# Mutating a minibinder against a Thermoprotei DNA polymerase beta domain

The target is the DNA polymerase beta domain protein region from Thermoprotei.

Target sequence: MVDSRLKLLREWKKVVQVFASIVKMLYPESEVYLFGGAAEKRLTVLSDIDVMVVLRERVTPEKRVEVIARIWETLEKAGIPPYYPLEIHVVDPKTLEEYKRRGAKLIKLA

Starting binder sequence: MIRYHVLVRNETEKKSKLKVFELEGDPKDSEEMASQIAKKLGIDPSKAKLLLETKSGKVRIFEIDGQKYAVRIISEEPIN

Predicted starting complex, target first:
């Protein structure tokens, strides 16, 4: 168990691809991005991996909780533990444009 | 005073289901968080302690009544 989890941390790019596939399965019209330290190649072993899910609908606080919880439930079934350092940001297109306007580096995953 | 949601997974019992709880207070206060989680699980809050916290503070491992729980903060909303 410990060896498998250490391997998951070393292979974070594969975990991010699994994340993106799961999000597209659950929300086919969404867009998925990598951003933050991982996108800027500044990731350390202790850093969170920032990922963004862009929904085409309004994101209320209740919707955000529902979406994040559903994604994590599915990630756990795929072997990604809930303590994996993946930080999921659920936003609408307006917020995505604000990130772009501020110069954030965004790598589209799906 | 913040309303926040946590994912809670019993890491000791693999067949347990992932649970979502709504908590209130300061998500930086691990003792307060653990107490609320223990109460929602029907466990004496005095039997909870923090084992590990990630650098971001978003994930914590608690020991509650001899079992390990992984806890992730998934939302934070100011109440007032």
């Amino acid at each position: 168990m410990v060896d498998s989890r250490l391997k998951l941390l070393r292979e974070w790019k594969k975990v991010v691809q699994v994340f993106a596939s799961i999000v597209k399965m659950l929300y086919p019209e969404s867009e998925v991005y990598l951003f933050g330290g991982a996108a800027e190649k500044r990731l350390t072993v202790l850093s969170d991996i920032d990922v963004m899910v862009v929904l085409r609908e309004r994101v209320t606080p209740e919707k955000r909780v529902e979406v994040i919880a559903r994604i994590w439930e599915t990630l756990e079934k795929a072997g990604i533990p809930p303590y994996y350092p993946l930080e999921i940001h659920v936003v609408d297109p307006k917020t995505l444009e604000e990130y772009k306007r501020r110069g954030a580096k965004l790598i589209k995953l799906a | 005073m913040i309303r926040y949601h946590v994912l809670v997974r019993n890491e000791t019992e693999k067949k347990s289901k992932l649970k979502v709880f709504e908590l209130e207070g300061d998500p930086k206060d691990s003792e307060e968080m653990a107490s609320q989680i223990a109460k929602k699980l029907g466990i004496d809050p005095s039997k909870a302690k923090l084992l590990l916290e990630t650098k971001s503070g978003k994930v914590r491992i608690f020991e509650i009544d001899g079992q390990k729980y992984a806890v992730r903060i998934i939302s934070e909303e100011p109440i007032n």

All structures here are computed, and so is every judgment that a mutation helps, harms or maintains binding; none is measured.

## V59I

Introduced into this binder, V59I is predicted to be a neutral change for binding. The binder's V59, on strand 4, rests against target Y83, and the slightly larger isoleucine does the same. An unfavorable approach between binder E11 and target E76, both acidic, disappears without evident benefit. The starting design remains the running best.

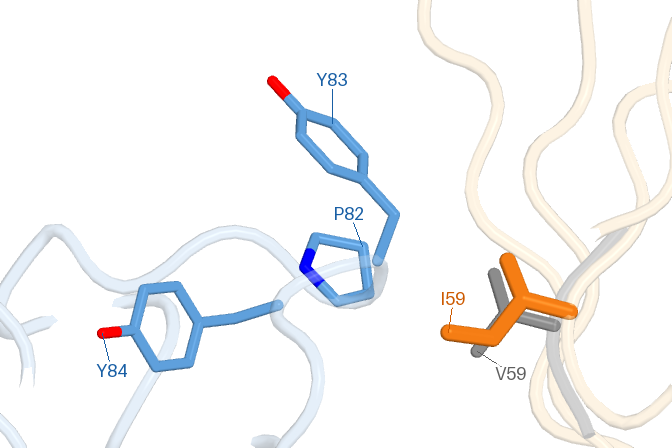
V59I beside target P82, Y83 and Y84, with the old side chain gray, the new one orange and the target's residues blue. Dashes in these pictures mark polar contacts in a single prediction; a bond that most other predictions lack is treated as absent in the text.

## R72Y

Predicted consequence of R72Y: greatly weakened binding. From strand 5, the binder's R72 lies against target W72 and hydrogen-bonds to the backbone of target P82, Y84 and L86. Tyrosine offers a ring but cannot reproduce arginine's spread of hydrogen-bond donors, a likely reason for the loss. The candidate has no reliable modelled placement, and R72 stays.

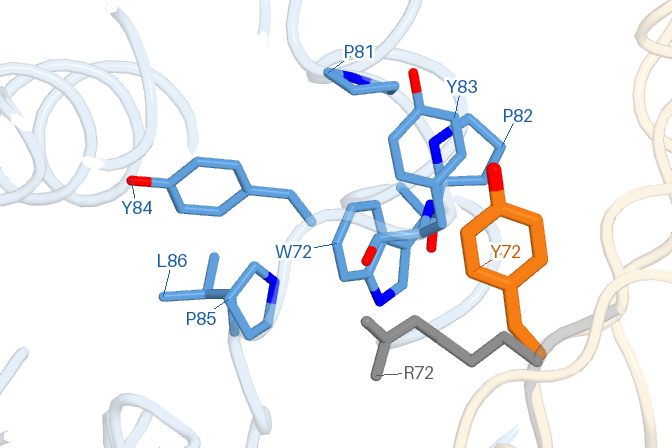
R72Y, laid onto the earlier design's pose, with target W72 and the stretch from P81 to L86.

## V20W

With V20W, the binder may well bind the target less avidly, according to the prediction. Binder V20, on strand 2, only grazes V65 and A69 of a target helix. Tryptophan may be too bulky for that gap, although the candidate's pose is too uncertain to show a clash. The mutation is dropped.

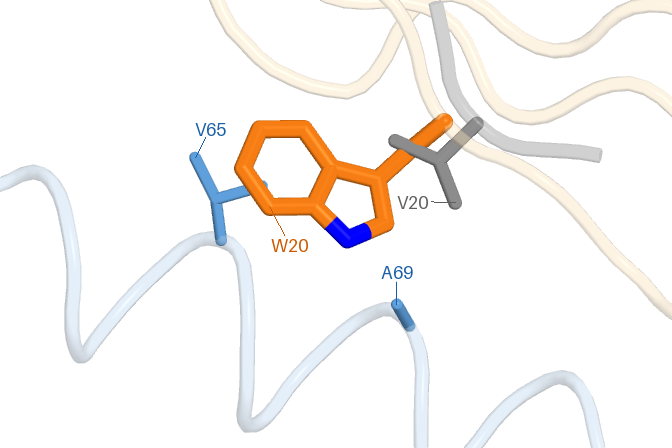
V20W near target V65 and A69.

## R9H

Basically, R9H pushes predicted binding downward. The binder's R9, on strand 1, contacts target P82 and forms a salt bridge with target E76. Histidine is shorter and mostly uncharged at neutral pH, so it probably cannot maintain that pairing. No dependable pose emerges, and the running best is unchanged.

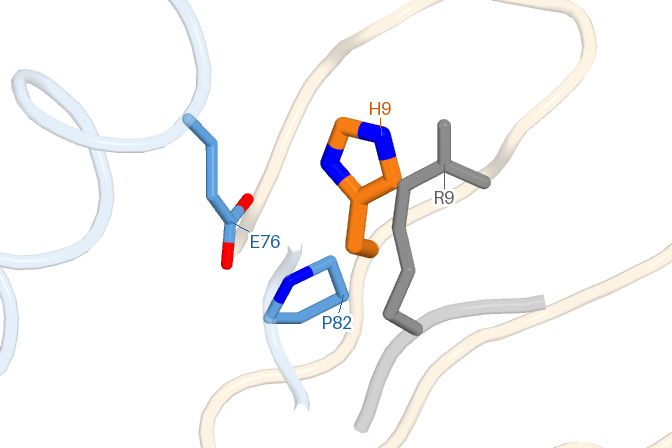
R9H near target E76 and P82.

## R72M

Introduced into this binder, R72M is a major setback for predicted binding, and the candidate cannot be placed with confidence. Methionine is long and flexible enough that it might still lie along target W72, but its side chain donates no hydrogen bonds. Together with the tyrosine result, this suggests that arginine's bonds to the target backbone matter beyond simply filling space. R72 is retained.

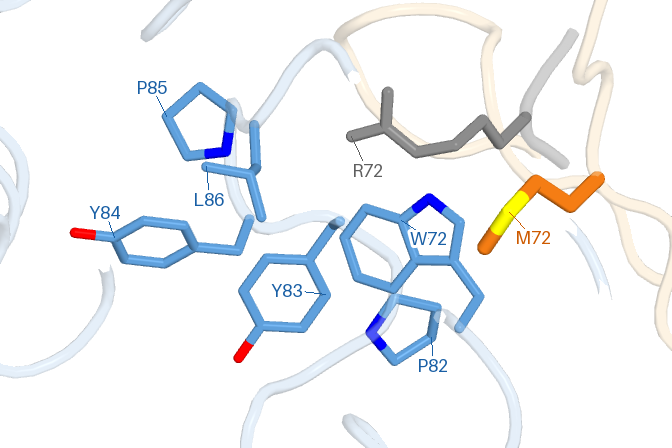
R72M with target W72 and the stretch from P82 to L86.

## L52E

Computed consequence of L52E: strengthened binding. Binder position 52, on strand 3, makes no persistent contact with the target as either leucine or glutamate at this stage, so the contacts do not explain the gain. L52E is carried forward in the new running best.

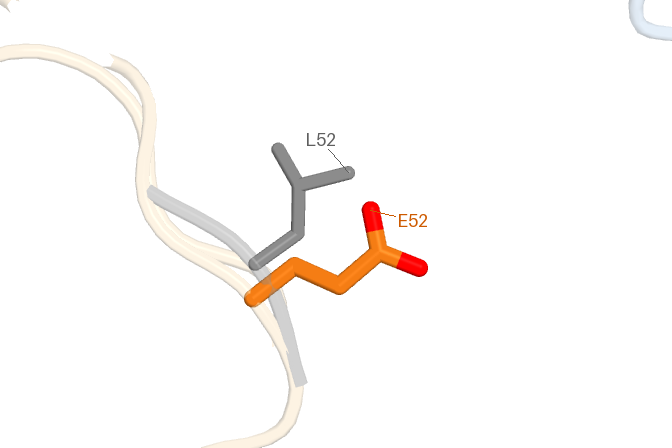
L52E, with no target residue close enough to be drawn.

## L18R

With L18R, the binder is expected to bind the target less avidly. In the running best, the binder's loop residue L18 sits against target W72, E73 and P82. Arginine keeps E73 and gains a salt bridge with target E76, but gives up W72 and P82, while binder R9 nestles less closely against E76. The new charge pair apparently does not repay the lost nonpolar contact, and leucine stays.

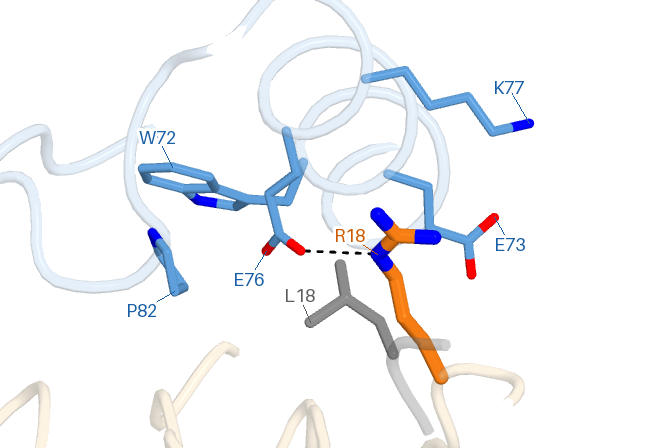
L18R among target W72, E73, E76, K77 and P82.

## R9N/V20A/K58Q

Basically, R9N/V20A/K58Q pushes predicted binding sharply downward. The mutations remove the binder charges that pair R9 with target E76 and K58 with target E87, and they shrink the side chain facing target V65 and A69. Any of these could contribute, but they arrive together and the resulting pose is unreliable, so the blame cannot be divided. None is kept.

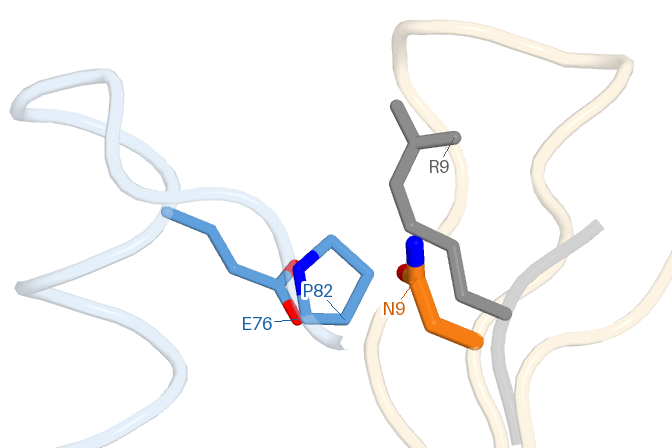
R9N near target E76 and P82.

## R9K

Introduced into this binder, R9K is a predicted improvement for binding. Like arginine, lysine forms a salt bridge with target E76 and touches target P82. Set beside the histidine and asparagine candidates, this suggests that the site suits a long, positively charged side chain, though the unchanged contacts do not reveal why lysine does better than arginine. R9K joins L52E in the running best.

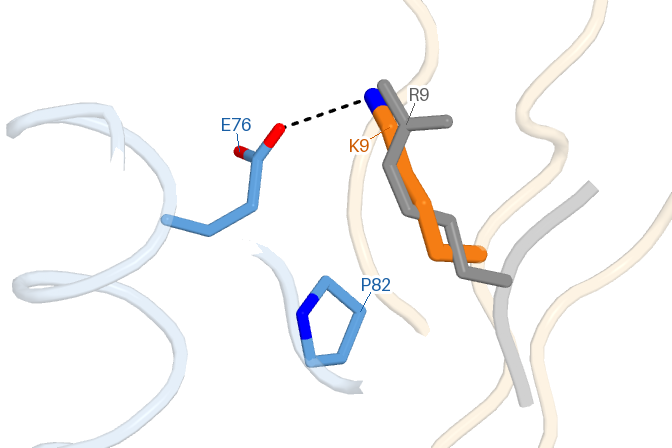
R9K beside target E76 and P82.

## S56K

Modelled consequence of S56K: strengthened binding. Binder position 56 lies in a loop and only brushes target D48, before and after the mutation. A positive charge near that aspartate may help even without a salt bridge. Elsewhere, binder L18 regains contact with target P82, so the benefit could also be indirect. S56K is carried forward.

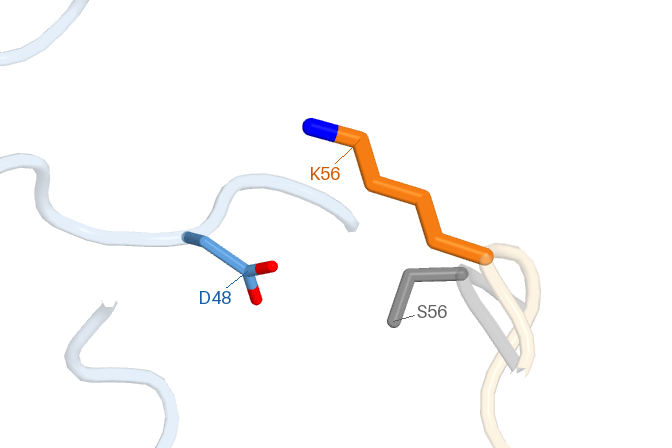
S56K near target D48.

## K14Q/E53D/E77P

With K14Q/E53D/E77P, the prediction is that the binder may well hold the target less avidly. Binder K14 and E53 make glancing contacts with target E76 and M1, respectively, and binder E77 rests on target P61. None of the replacements keeps a steady contact, and binder L18 slips away from target P82. These small losses may add up, but no mutation is isolated. The running best stands.

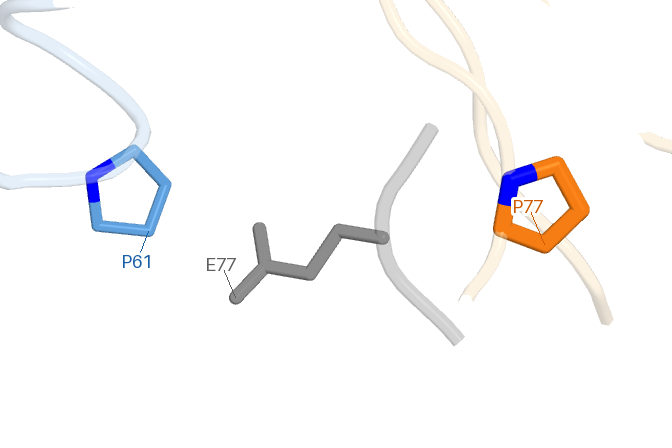
E77P near target P61.

## V20L/K55P/A70S

Basically, V20L/K55P/A70S pushes computed binding upward. Binder L20 settles against target V65, which valine only grazed. In a binder loop, P55 keeps lysine's contact with target L46 and adds target R5; proline may also stiffen the loop. On strand 5, S70 meets target Y83 more fully than alanine did. Each position fits more closely, so none can take sole credit, and all three mutations enter the running best.

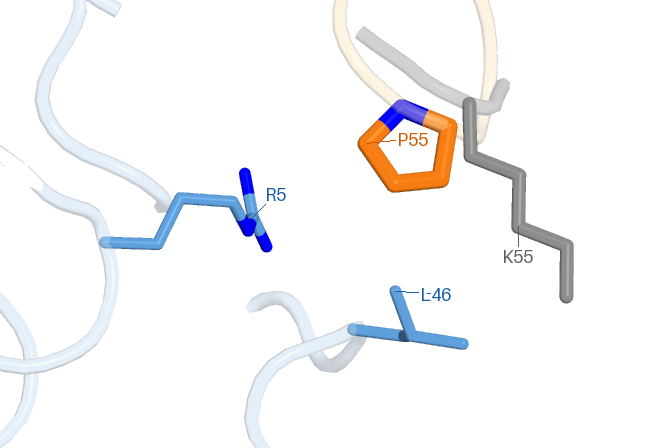
K55P beside target R5 and L46.

## E13K/V59I/F62Y

Introduced into this binder, E13K/V59I/F62Y is a predicted setback for binding. Binder positions 13 and 62 have no lasting target contact in either form, and I59 still meets target Y83. Binder L20 gains target A69 and binder K56 forms a salt bridge with target D48, but binder P55 loses target R5 and L46. Since V59I was neutral alone in the starting design, the other mutations or the combination may be responsible. The candidate is set aside.

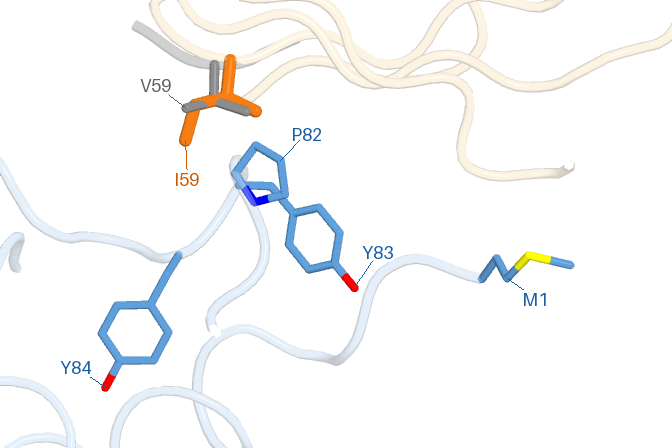
V59I with target M1, P82, Y83 and Y84.

## K68E

Predicted consequence of K68E: preserved binding. The binder's K68, on strand 5, has no steady partner on the target, and glutamate merely skims target M1 and V2. Such a marginal position seems to tolerate either charge. With no clear gain, the running best keeps lysine.

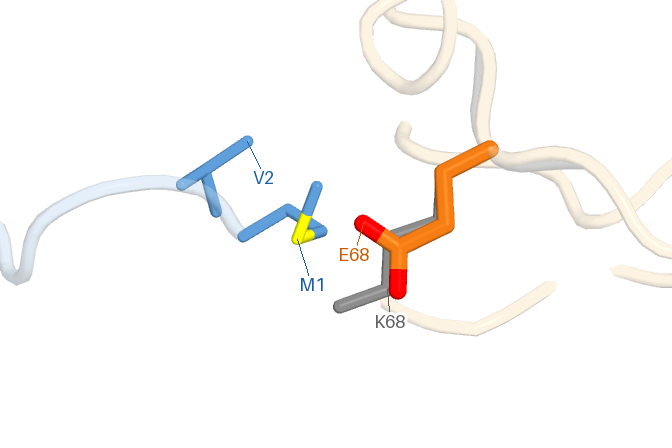
K68E near target M1 and V2.

## K56E/I61R/E77L

With K56E/I61R/E77L, the binder is modelled as binding the target less avidly. E56 places a negative charge near target D48, and R61, on binder strand 4, abandons isoleucine's contacts with target M1 and V2. L77 still touches target P61. Elsewhere, binder E11 loses target Y83 and binder P55 loses target R5. Charge repulsion and lost nonpolar contact are both plausible causes, but they cannot be separated here. The mutations are discarded.

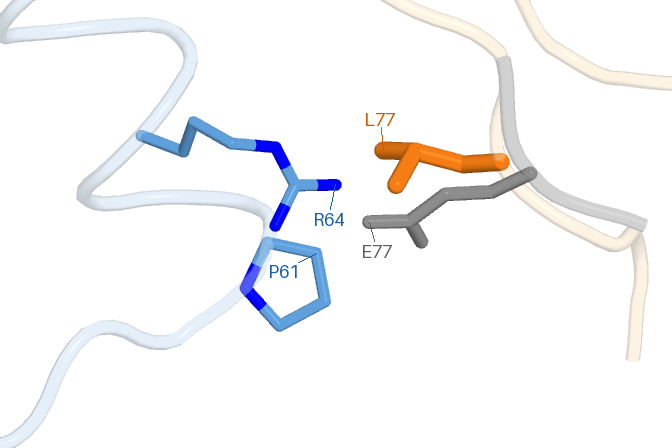
E77L near target P61 and R64.

## L7A/K9R/S16A

Basically, L7A/K9R/S16A pushes expected binding far downward, leaving no trustworthy pose. Binder L7, on strand 1, covers target A69 and W72, and alanine is probably too short to replace it. K9R reverses an earlier gain, while binder S16 has no regular target contact to lose. Because arginine at position 9 supported binding in earlier modelled designs, L7A is a reasonable suspect, though it is not tested alone. The running best is unchanged.

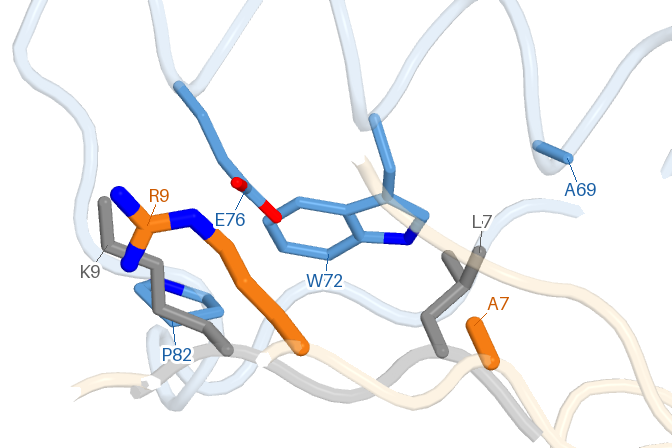
K9R and L7A with target A69, W72, E76 and P82.

## K58F

Introduced into this binder, K58F is computed to be a neutral change for binding. The binder's loop residue K58 once formed a salt bridge with target E87, but in the running best it only grazes that residue. Phenylalanine lightly touches target D48 and E87, while binder E77 loses target P61. The charge at position 58 therefore seems dispensable in this design, but the mutation offers no advantage and is not kept.

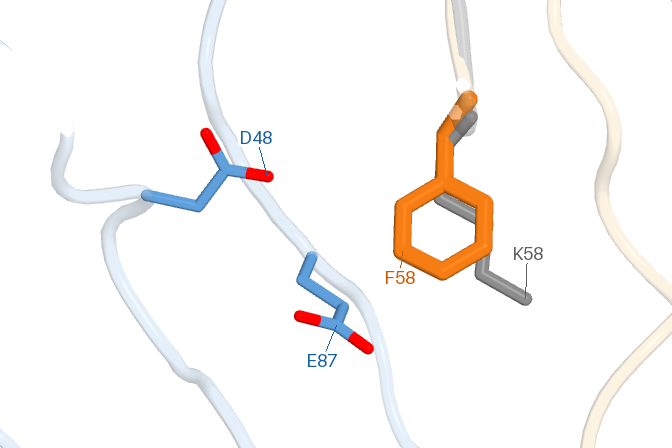
K58F near target D48 and E87.

## T54Y/P55W/S70Y

Predicted consequence of T54Y/P55W/S70Y: greatly weakened binding. Binder Y54 keeps the contact with target M1. W55 retains target R5, trades target L46 for P85 and hydrogen-bonds to the backbone of target Y83, while binder Y70 touches target P82 as well as Y83. Farther away, binder E11, L18 and E77 lose target Y83, P82 and P61, respectively. The large rings may gain local contacts by shifting the rest of the binder out of place. None is carried forward.

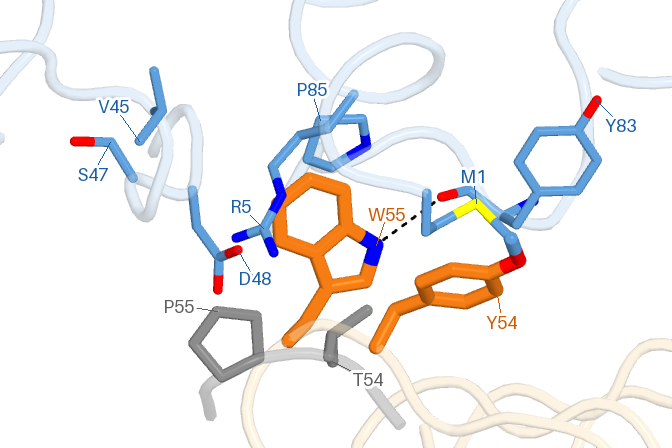
P55W and T54Y with target residues including M1, R5, D48, Y83 and P85.

## L7A/R72S/I74L

With L7A/R72S/I74L, the binder is predicted to bind the target far less avidly, and its placement is uncertain. The mutations shorten binder L7, remove the arginine that bonds to the target backbone, and reshape binder I74, which lies against target I68 and A69. Earlier replacements of R72 suggest that its loss could suffice, although the other mutations may contribute. The running best stands.

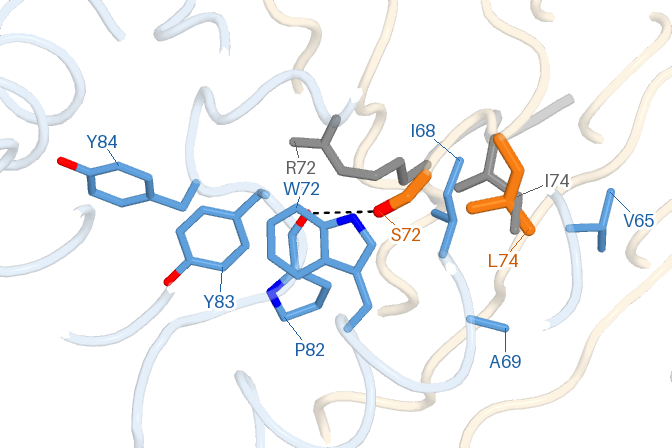
R72S and I74L with target residues including I68, A69, W72, P82 and Y84.

## The final design

The best design overall carries R9K/V20L/L52E/K55P/S56K/A70S. It is predicted to bind far better than the starting design, with a confidently modelled interface.

Final binder sequence: MIRYHVLVKNETEKKSKLKLFELEGDPKDSEEMASQIAKKLGIDPSKAKLLEETPKGKVRIFEIDGQKYSVRIISEEPIN

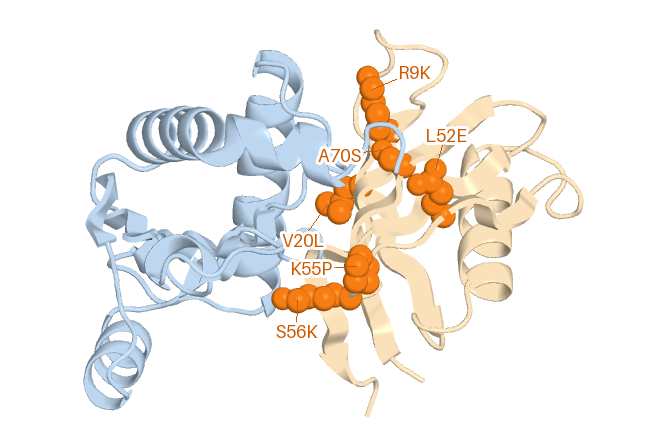
The whole final complex, with the target pale blue, the binder pale orange and the side chains that differ from the start as orange spheres.

## What this target wants from a binder

The predictions most clearly favor arginine at binder position 72, lying against target W72 and hydrogen-bonding to the backbone of target P82, Y84 and L86. They also favor a long, positive side chain at position 9 to pair with target E76, with lysine preferred.

Along the target helix from V65 to W72, the favored design presents H5 and the aliphatic side chains L7, L18, L20 and I74, with E77 reaching target P61 nearby. Binder E11, V59 and S70 meet target Y83, and position 59 accepts valine or isoleucine. At the target's N-terminal end, binder T54 and I61 touch M1, P55 meets R5 and L46, and E52, in the final model, hydrogen-bonds to the backbone of M1. Lysine is favored at binder position 56, near target D48, while positions 58 and 68 appear tolerant.

The predictions argue against replacing binder R72, removing the positive charge at position 9, exchanging L18 for arginine or putting tryptophan at position 20. With less certainty, since these mutations came in groups, they also disfavor shortening L7, combining an acid at position 56 with arginine at 61, and crowding positions 54, 55 and 70 with aromatic rings. A new salt bridge or hydrogen bond can accompany weaker predicted binding when established contacts are lost along the way.